The target is an integrase from Burkholderiaceae, and the sequence used here may represent a single domain of the protein.

Target sequence: MGTISVRERKDKSIGYTAQIRLKRGGRVAYTEAKTFDRKQAAAAWIVKREKELARPGGIEAAAQVDPLFSEVIEKYVRESIKKIGRTKAQVLNAVARAPIGEKRCSELGSTDYVDFAKSLDVLPQTASNYMSHIGAVVNVARPAWGYPLSEQALKDARRVLSHLGHTGKSAKRERRVSFAELDLLLEH

The starting design was a 67-residue minibinder with two helices joined by a loop.

Starting sequence: SEEERRRLYAALLAMARELERELEERRARWAAAGDPDGNNVPEDEQRATDRILAEYLIIREGLEEMQ

Co-folded model of the target and the binder:
């Protein structure tokens, strides 16, 4: 049965570390630990994770969960609360259909994100919005589902795109869509 | 025990409802500011919201497993 320990972090926040230890024949056959902001999340994770590991082949499968990025995006859109904005959903569907969506989570490096953003051929602020929505998927999927998505690869990609001028500025400098651009969008 | 499971289930459900309300409130503030998709939310606020959503999903999945 999993246990929860309480730790104070350096910034004075409280962390709740869940630990799972499974024994086979009196020996520890599997161990896993994860830290949460809330005790309830730690407890819920233990319940779910122990059931996953108890299924036939569950321990052996635990280290092999590495879905396609498109599958992660689809799960994010489906599993988020019903208030995902329509535009955000359209952005994420486009990401899932692009070549980057055909890669497994563990295969995604900074160049994949950079190449995707460059392929959009959009204004810098629009590219920034795409990258922000990808970031939300990564930030949720790693702690919620344990998928092997690199936060550093995404940070590096955003830094490169900013230096190259492919991503842009905040809402106070938000680009207004021209009537000509709007007409082109509406023709389809 | 069943009593312990019932208490845990109630605690998880209460927290899930609290987190759902917080997420809805954040999204409502973004919409009121003309940014319903959160495109211009400061990065620190975006990260905090993502952490709330991640833990909400963990709790929801735990509730499902307790059936």
């Amino acid at each position: 049965m999993g246990t929860i320990s309480v730790r104070e972090r350096k910034d004075k926040s409280i962390g709740y570390t869940a630990q799972i230890r499974l024994k086979r024949g009196g020996r520890v056959a599997y161990t896993e630990a994860k830290t949460f902001d809330r005790k309830q999340a730690a407890a819920a994770w233990i319940v779910k994770r122990e059931k996953e590991l108890a299924r036939p082949g569950g321990i052996e499968a635990a280290a092999q969960v590495d879905p396609l990025f498109s599958e992660v995006i689809e799960k994010y859109v489906r599993e988020s609360i019903k208030k995902i904005g329509r535009t955000k959903a359209q952005v994420l569907n486009a990401v899932a259909r692009a070549p980057i969506g055909e890669k497994r989570c563990s295969e995604l490096g900074s160049t994949d994100y950079v190449d995707f953003a460059k392929s959009l051929d959009v204004l810098p602020q629009t590219a920034s919005n795409y990258m922000s929505h990808i970031g939300a998927v990564v930030n949720v999927a790693r702690p919620a589902w344990g998928y092997p998505l690199s936060e550093q690869a995404l940070k590096d990609a955003r830094r490169v795109l900013s230096h190259l001028g492919h991503t842009g500025k905040s809402a106070k400098r938000e680009r207004r869509v021209s009537f000509a651009e709007l007409d082109l969008l509406l023709e389809h | 025990s069943e009593e312990e499971r019932r208490r845990l289930y109630a605690a998880l459900l209460a927290m899930a409802r609290e987190l759902e309300r917080e997420l809805e409130e954040r999204r409502a503030r973004w919409a009121a500011a003309g940014d319903p998709d959160g495109n211009n939310v400061p990065e620190d606020e975006q990260r905090a919201t993502d952490r709330i959503l991640a833990e909400y999903l963990i709790i929801r999945e735990g509730l499902e497993e307790m059936q």

The site was largely helical. On the target, it spanned Phe36 to Lys51, a stretch from Lys75 to Lys88, and a region from Gln125 to Trp145, along with Arg158. It combined nonpolar surface with many basic side chains. All structures and binding outcomes described here were computed rather than measured. Each round introduced mutations into the template, meaning the best design up to that point, and compared the variant with it.

## Round 1: L57E/E61Y

The L57E/E61Y variant was predicted to perform worse against the target than the template. In the binder's second helix, Leu57 had rested against target Glu79 and Trp145, whereas Glu57 found no stable partner. Tyr61 still touched target Lys48 but lacked the salt bridge to it and the hydrogen bond to Trp145 that Glu61 had supplied. Either mutation could have been responsible, and neither was kept.

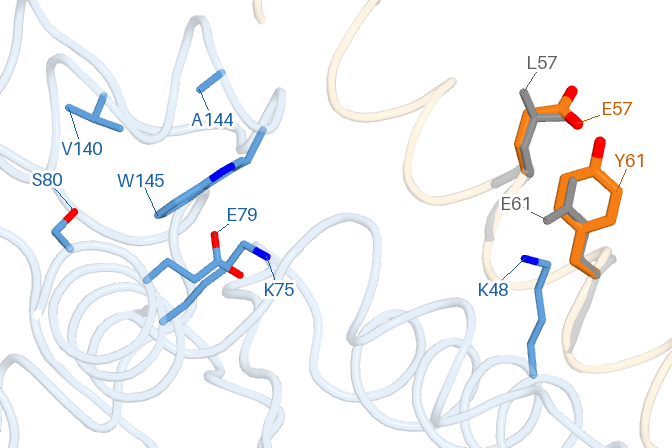
L57E/E61Y near target Lys48, Glu79 and Trp145, with old side chains in gray, new ones in orange and target residues in blue. The close-ups each come from a single predicted structure, whose polar contacts are dashed; a bond that most other predictions lack is treated as absent in the text.

## Round 2: D37R

Compared with the template, D37R was equivalent in predicted binding. Asp37, in the binder's loop, had contacted target Gly85, Thr87 and Lys88 and hydrogen-bonded to the Lys88 backbone. Arg37 touched only Thr87. Elsewhere, contacts with target Ile81 and His133 were lost while binder Glu20 gained a salt bridge to target Lys83, so gains and losses may have cancelled. The template was retained.

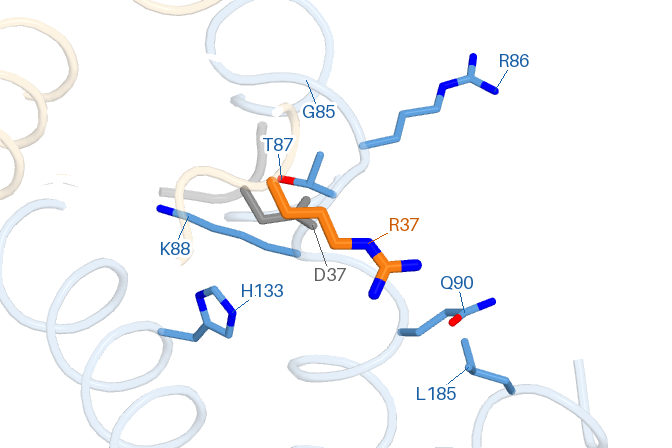
D37R beside target Gly85, Thr87, Lys88 and His133.

## Round 3: N39D/Q46K

The mutation pair N39D/Q46K matched the template in the predictions. In the binder's loop, Asp39 reproduced both the contact of Asn39 with target Asn129 and its hydrogen bond to His133. In the second helix, Gln46 had only grazed target Ala136, while Lys46 hydrogen-bonded to Ser132. Binder Glu43 also formed a salt bridge with target Arg158. These added polar contacts brought no evident benefit, and the pair was not adopted.

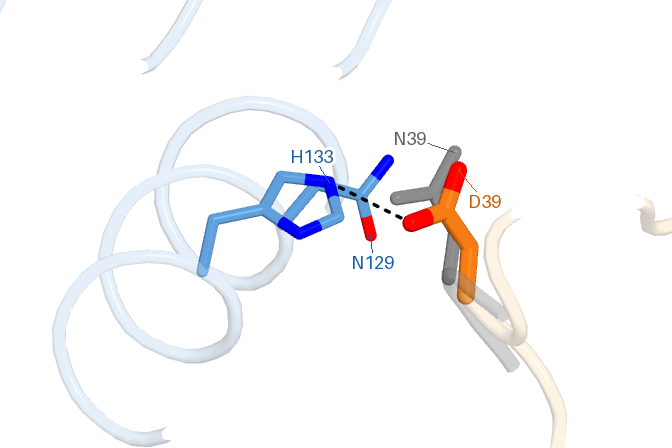
N39D with target Asn129 and His133.

## Round 4: E65A

With E65A, the binder was predicted to grip the target better. Near the binder's C-terminus, Glu65 had lain against target Lys48 and Lys51 without forming a salt bridge to either. Ala65 kept the Lys48 contact, and its backbone hydrogen-bonded to Lys51. A small, helix-favoring residue may have let this end of the helix settle more easily against the target. E65A entered the template.

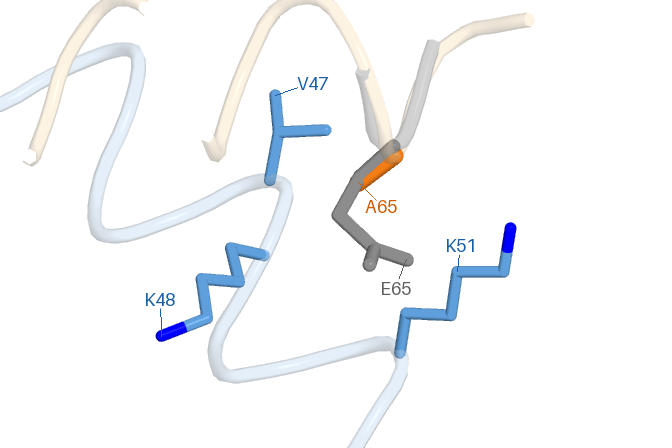
E65A next to target Val47, Lys48 and Lys51.

## Round 5: I52E

I52E was a predicted setback. Ile52, in the binder's second helix, had made only marginal contact with target Arg38, and Glu52 did not engage that arginine despite its complementary charge. Binder Leu19 also lost contact with Arg38, and binder Glu55 lost its hydrogen bond to the backbone of target Asp37. The isoleucine may therefore have served mainly to position its neighbors, and it was retained.

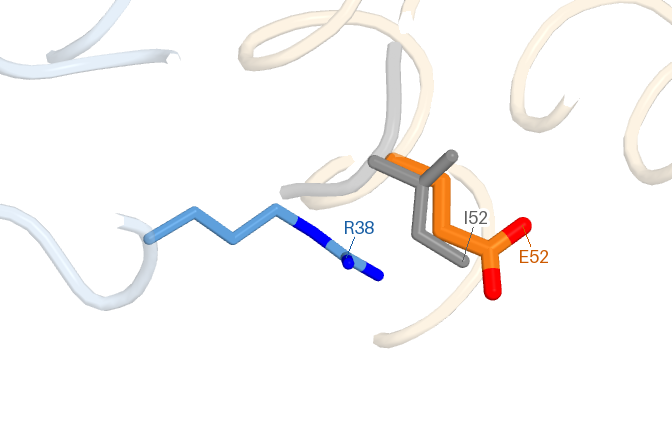
I52E and target Arg38.

## Round 6: R27Q/N39Q

The R27Q/N39Q variant was expected to lose much of the template's affinity. Arg27, in the binder's first helix, had brushed target Lys82, and Gln27 made no lasting contact. In the loop, Gln39 gave up the interactions of Asn39 with target Asn129 and His133 and only skimmed Gly135, Ala136 and Asn139. The whole binder shifted. The longer side chain at position 39 may have fitted poorly, although its effect was not isolated. Both mutations were discarded.

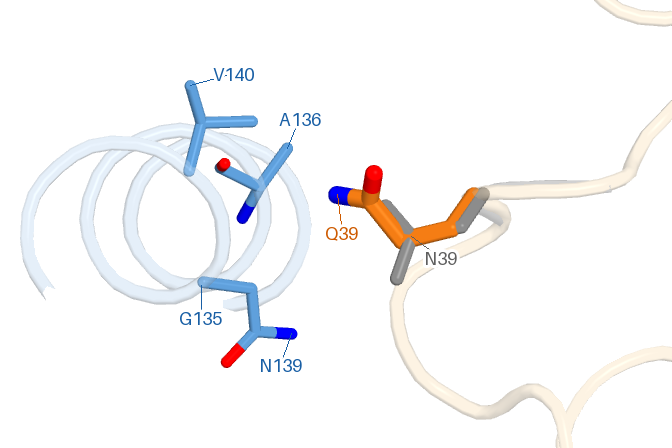
N39Q near target Gly135, Ala136 and Asn139, with the template superposed on the variant's pose.

## Round 7: N40D/E61K

Against the target, N40D/E61K performed worse than the template in the model. In the binder's loop, Asp40 turned the faint contact of Asn40 with target Gln125 into a hydrogen bond. Lys61 formed a salt bridge with target Glu79, but it placed a positive charge near Lys48 and Lys75 and lost the bonds of Glu61 to Lys48 and Trp145. Binder Arg60 also lost its own salt bridge to Glu79. The charge reversal was the likelier cause, and the template stayed as it was.

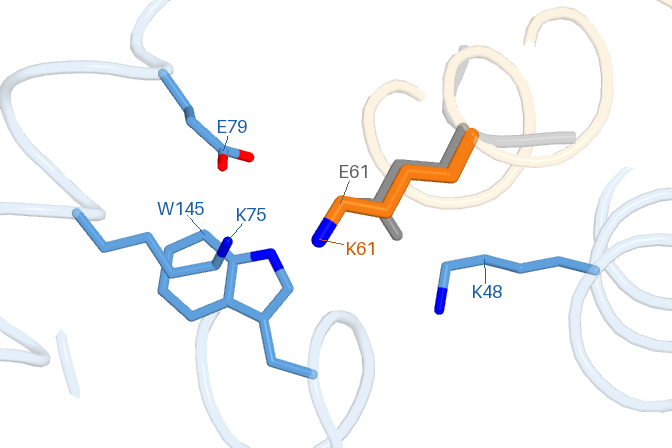
E61K among target Lys48, Lys75, Glu79 and Trp145.

## Round 8: A54Y

Predicted binding was weaker for A54Y than for the template. Ala54, midway along the binder's second helix, had fitted against target Val140 and Pro143. Tyr54 instead reached Phe36 and hydrogen-bonded to Lys34. The binder moved, separating its Asp50 from target Ala136 and its Leu57 from target Trp145. The ring was probably too large for the space that alanine had occupied, and the mutation was dropped.

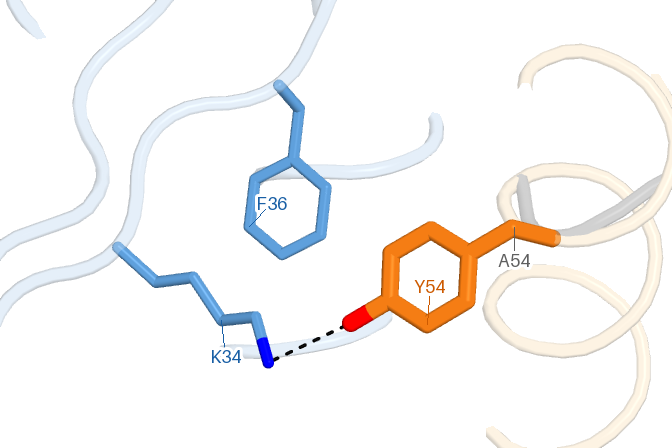
A54Y with target Lys34 and Phe36, the template being superposed on the variant's pose.

## Round 9: M15E/N39V

In the predictions, the M15E/N39V pair outperformed the template. In the binder's first helix, Glu15 preserved the contact of Met15 with target Gln40 and added a salt bridge to Arg38. In the loop, Val39 stayed against target Asn129 and replaced the hydrogen bond to His133 with close packing. Binder Asp37 also reached His133, and binder Gln46 hydrogen-bonded to target Ser132. The new charge pair and the compact valine could each have helped, and both were carried forward.

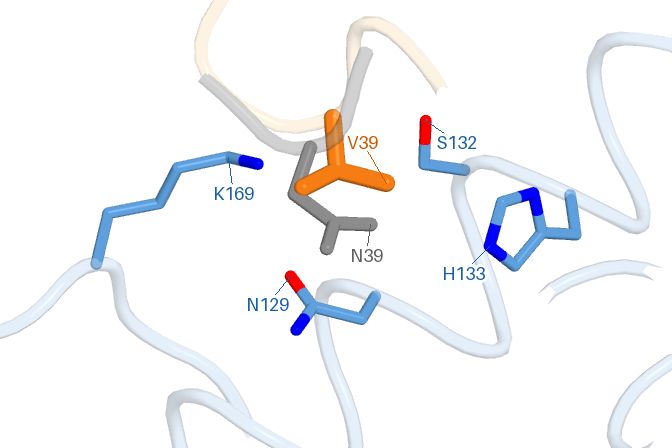
N39V beside target Asn129, Ser132 and His133.

## Round 10: D50L/I59Y

With D50L/I59Y, the binder's predicted grip on the target was far worse. The model could not place the variant reliably, so its contacts could not be assessed. In the template's second helix, Asp50 had contacted target Ala136, Asn139 and Val140 and hydrogen-bonded to Asn139, while Ile59 had sat against Gln40, Ala41 and Ala44. Leucine could not supply that side-chain bond, and tyrosine may have crowded the two alanines. Neither mutation was kept.

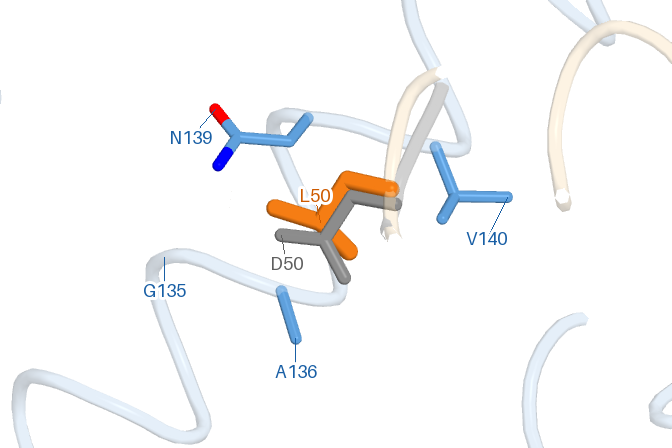
D50L near target Ala136, Asn139 and Val140, with the variant superposed on the template's pose.

## Round 11: D37N/Y56F

D37N/Y56F amounted to a setback in computed binding. Binder Asp37 had touched target Lys88 and His133, but Asn37 kept only His133. In the second helix, Phe56 did not maintain the contact of Tyr56 with target Ile81. Binder Glu24 also lost a salt bridge to target Lys82, and binder Val39 parted from His133. Since Arg37 had been tolerated earlier, loss of the negative charge alone was an uncertain explanation. The template was unchanged.

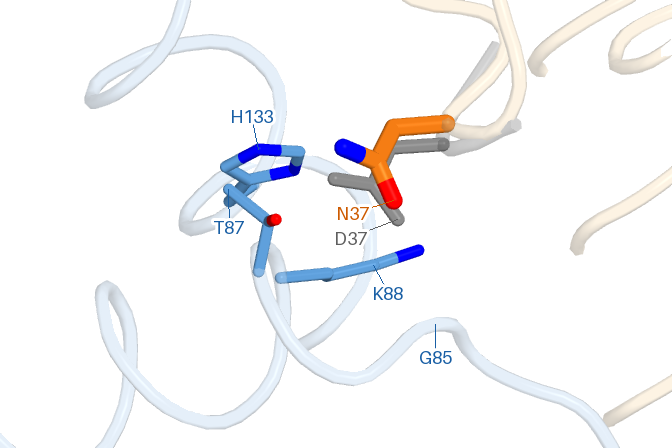
D37N with target Thr87, Lys88 and His133.

## Round 12: E61L/A65Q

The E61L/A65Q variant was predicted to lose a great deal of affinity. Binder Leu61 remained against target Lys48 but could form neither the salt bridge to it nor the hydrogen bond to Trp145. Binder Gln65 kept the contacts of Ala65 and added a side-chain hydrogen bond to target Lys51, while binder Ile58 lost contact with target Ala41. Removing Glu61 and enlarging position 65 may both have been costly, and the pair was rejected.

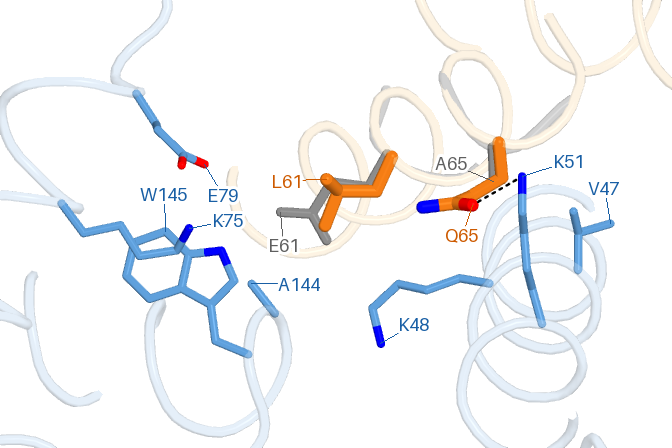
E61L/A65Q near target Lys48, Lys51 and Trp145.

## Round 13: E15Q

Against the target, the E15Q variant was modelled as performing far worse than the template. No dependable binding pose emerged. Glutamine is close to glutamate in size but uncharged, so it could not reproduce the salt bridge from binder Glu15 to target Arg38. This suggested that the charge mattered in this template. It did not fully explain the size of the drop, because earlier designs had docked with a neutral methionine here. Glu15 was retained.

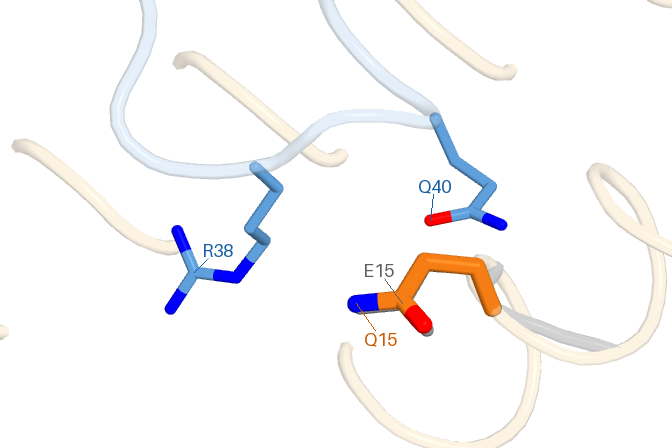
E15Q beside target Arg38 and Gln40, with the variant superposed on the template's pose.

## Round 14: R47Q/I58V

Relative to the template, R47Q/I58V gave stronger predicted binding. Both positions lay in the binder's second helix. Gln47, like Arg47, made only slight contact with target Asn139. Val58 kept the contacts of Ile58 with target Phe36, Ala41, Trp45 and Ala144 and lost the one with Ala44. The contacts did not account for the gain, though a smaller residue in this pocket or less positive charge near a basic target might have helped. Both mutations entered the template.

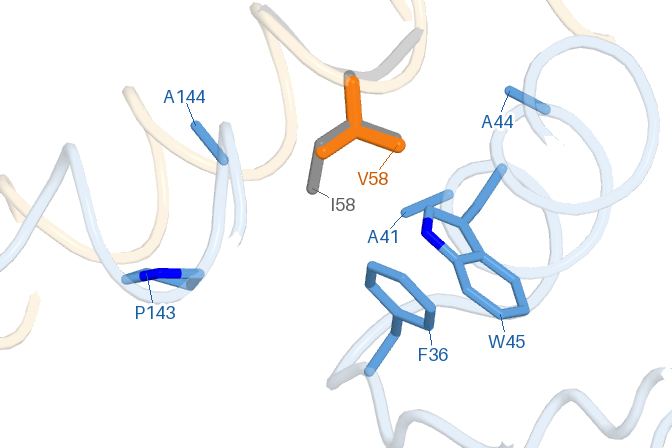
I58V among target Phe36, Ala41, Ala44, Trp45 and Ala144.

## Round 15: E43M/D50E

The mutation pair E43M/D50E underperformed the template in the predictions. In the binder's second helix, Met43 only grazed target Arg158, with which Glu43 had formed a salt bridge. Glu50 preserved the contacts of Asp50, including the hydrogen bond to target Asn139, but binder Gln46 lost its bond to target Ser132. The missing salt bridge was a plausible cause, although the longer acid at position 50 may have contributed. Neither mutation was adopted.

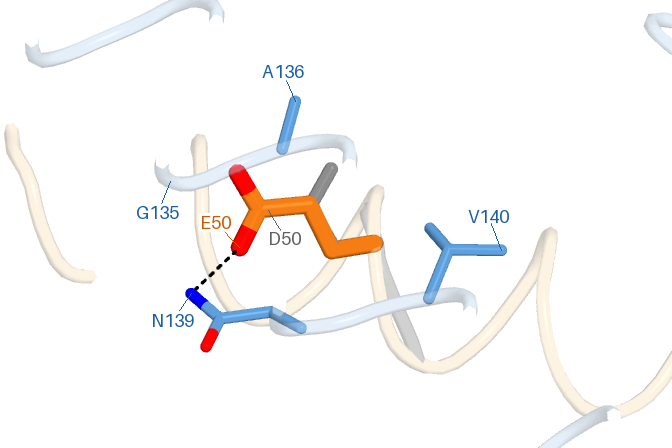
D50E with target Ala136, Asn139 and Val140.

## Final design and target preferences

The best design came from round 14 and carried M15E/N39V/R47Q/I58V/E65A. It was predicted to bind far better than the starting design, with a confidently modelled interface.

Final sequence: SEEERRRLYAALLAEARELERELEERRARWAAAGDPDGVNVPEDEQQATDRILAEYLVIREGLEAMQ

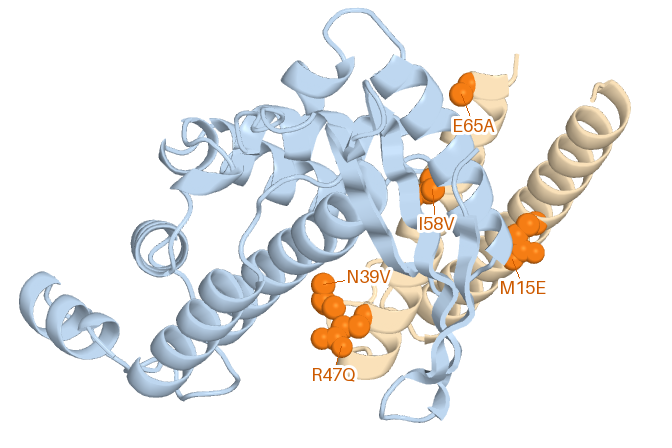
The final complex, with the target in pale blue, the binder in pale orange and side chains that differ from the start as orange spheres.

The predictions favored a second helix that met the target with small or medium nonpolar side chains. These were binder Ala54 against target Val140 and Pro143, Leu57 against Trp145, Val58 against Phe36, Ala41, Trp45 and Ala144, and Ile59 against Ala41 and Ala44. Compact residues also suited the edges, with binder Val39 beside target His133 and binder Ala65 beside target Lys48.

Around this core, the predictions favored acids with specific partners: binder Glu15 with target Arg38, Glu43 with Arg158, Asp50 with Asn139, and Glu61 with Lys48 and Trp145. Binder Glu55, which was never varied, also paired with target Arg38. Every variant that replaced Glu61 fared worse, although each carried a second mutation.

The predictions disfavored tyrosine at binder position 54, glutamate at 52 and glutamine at 15. With less certainty, because they were tested in pairs, they also disfavored glutamate at 57, tyrosine at 59, glutamine at 39 and the loss of Tyr56 beside target Ile81. Added polar contacts did not by themselves improve predicted binding, and acids appeared most useful where they reached a partner without disturbing the nonpolar core.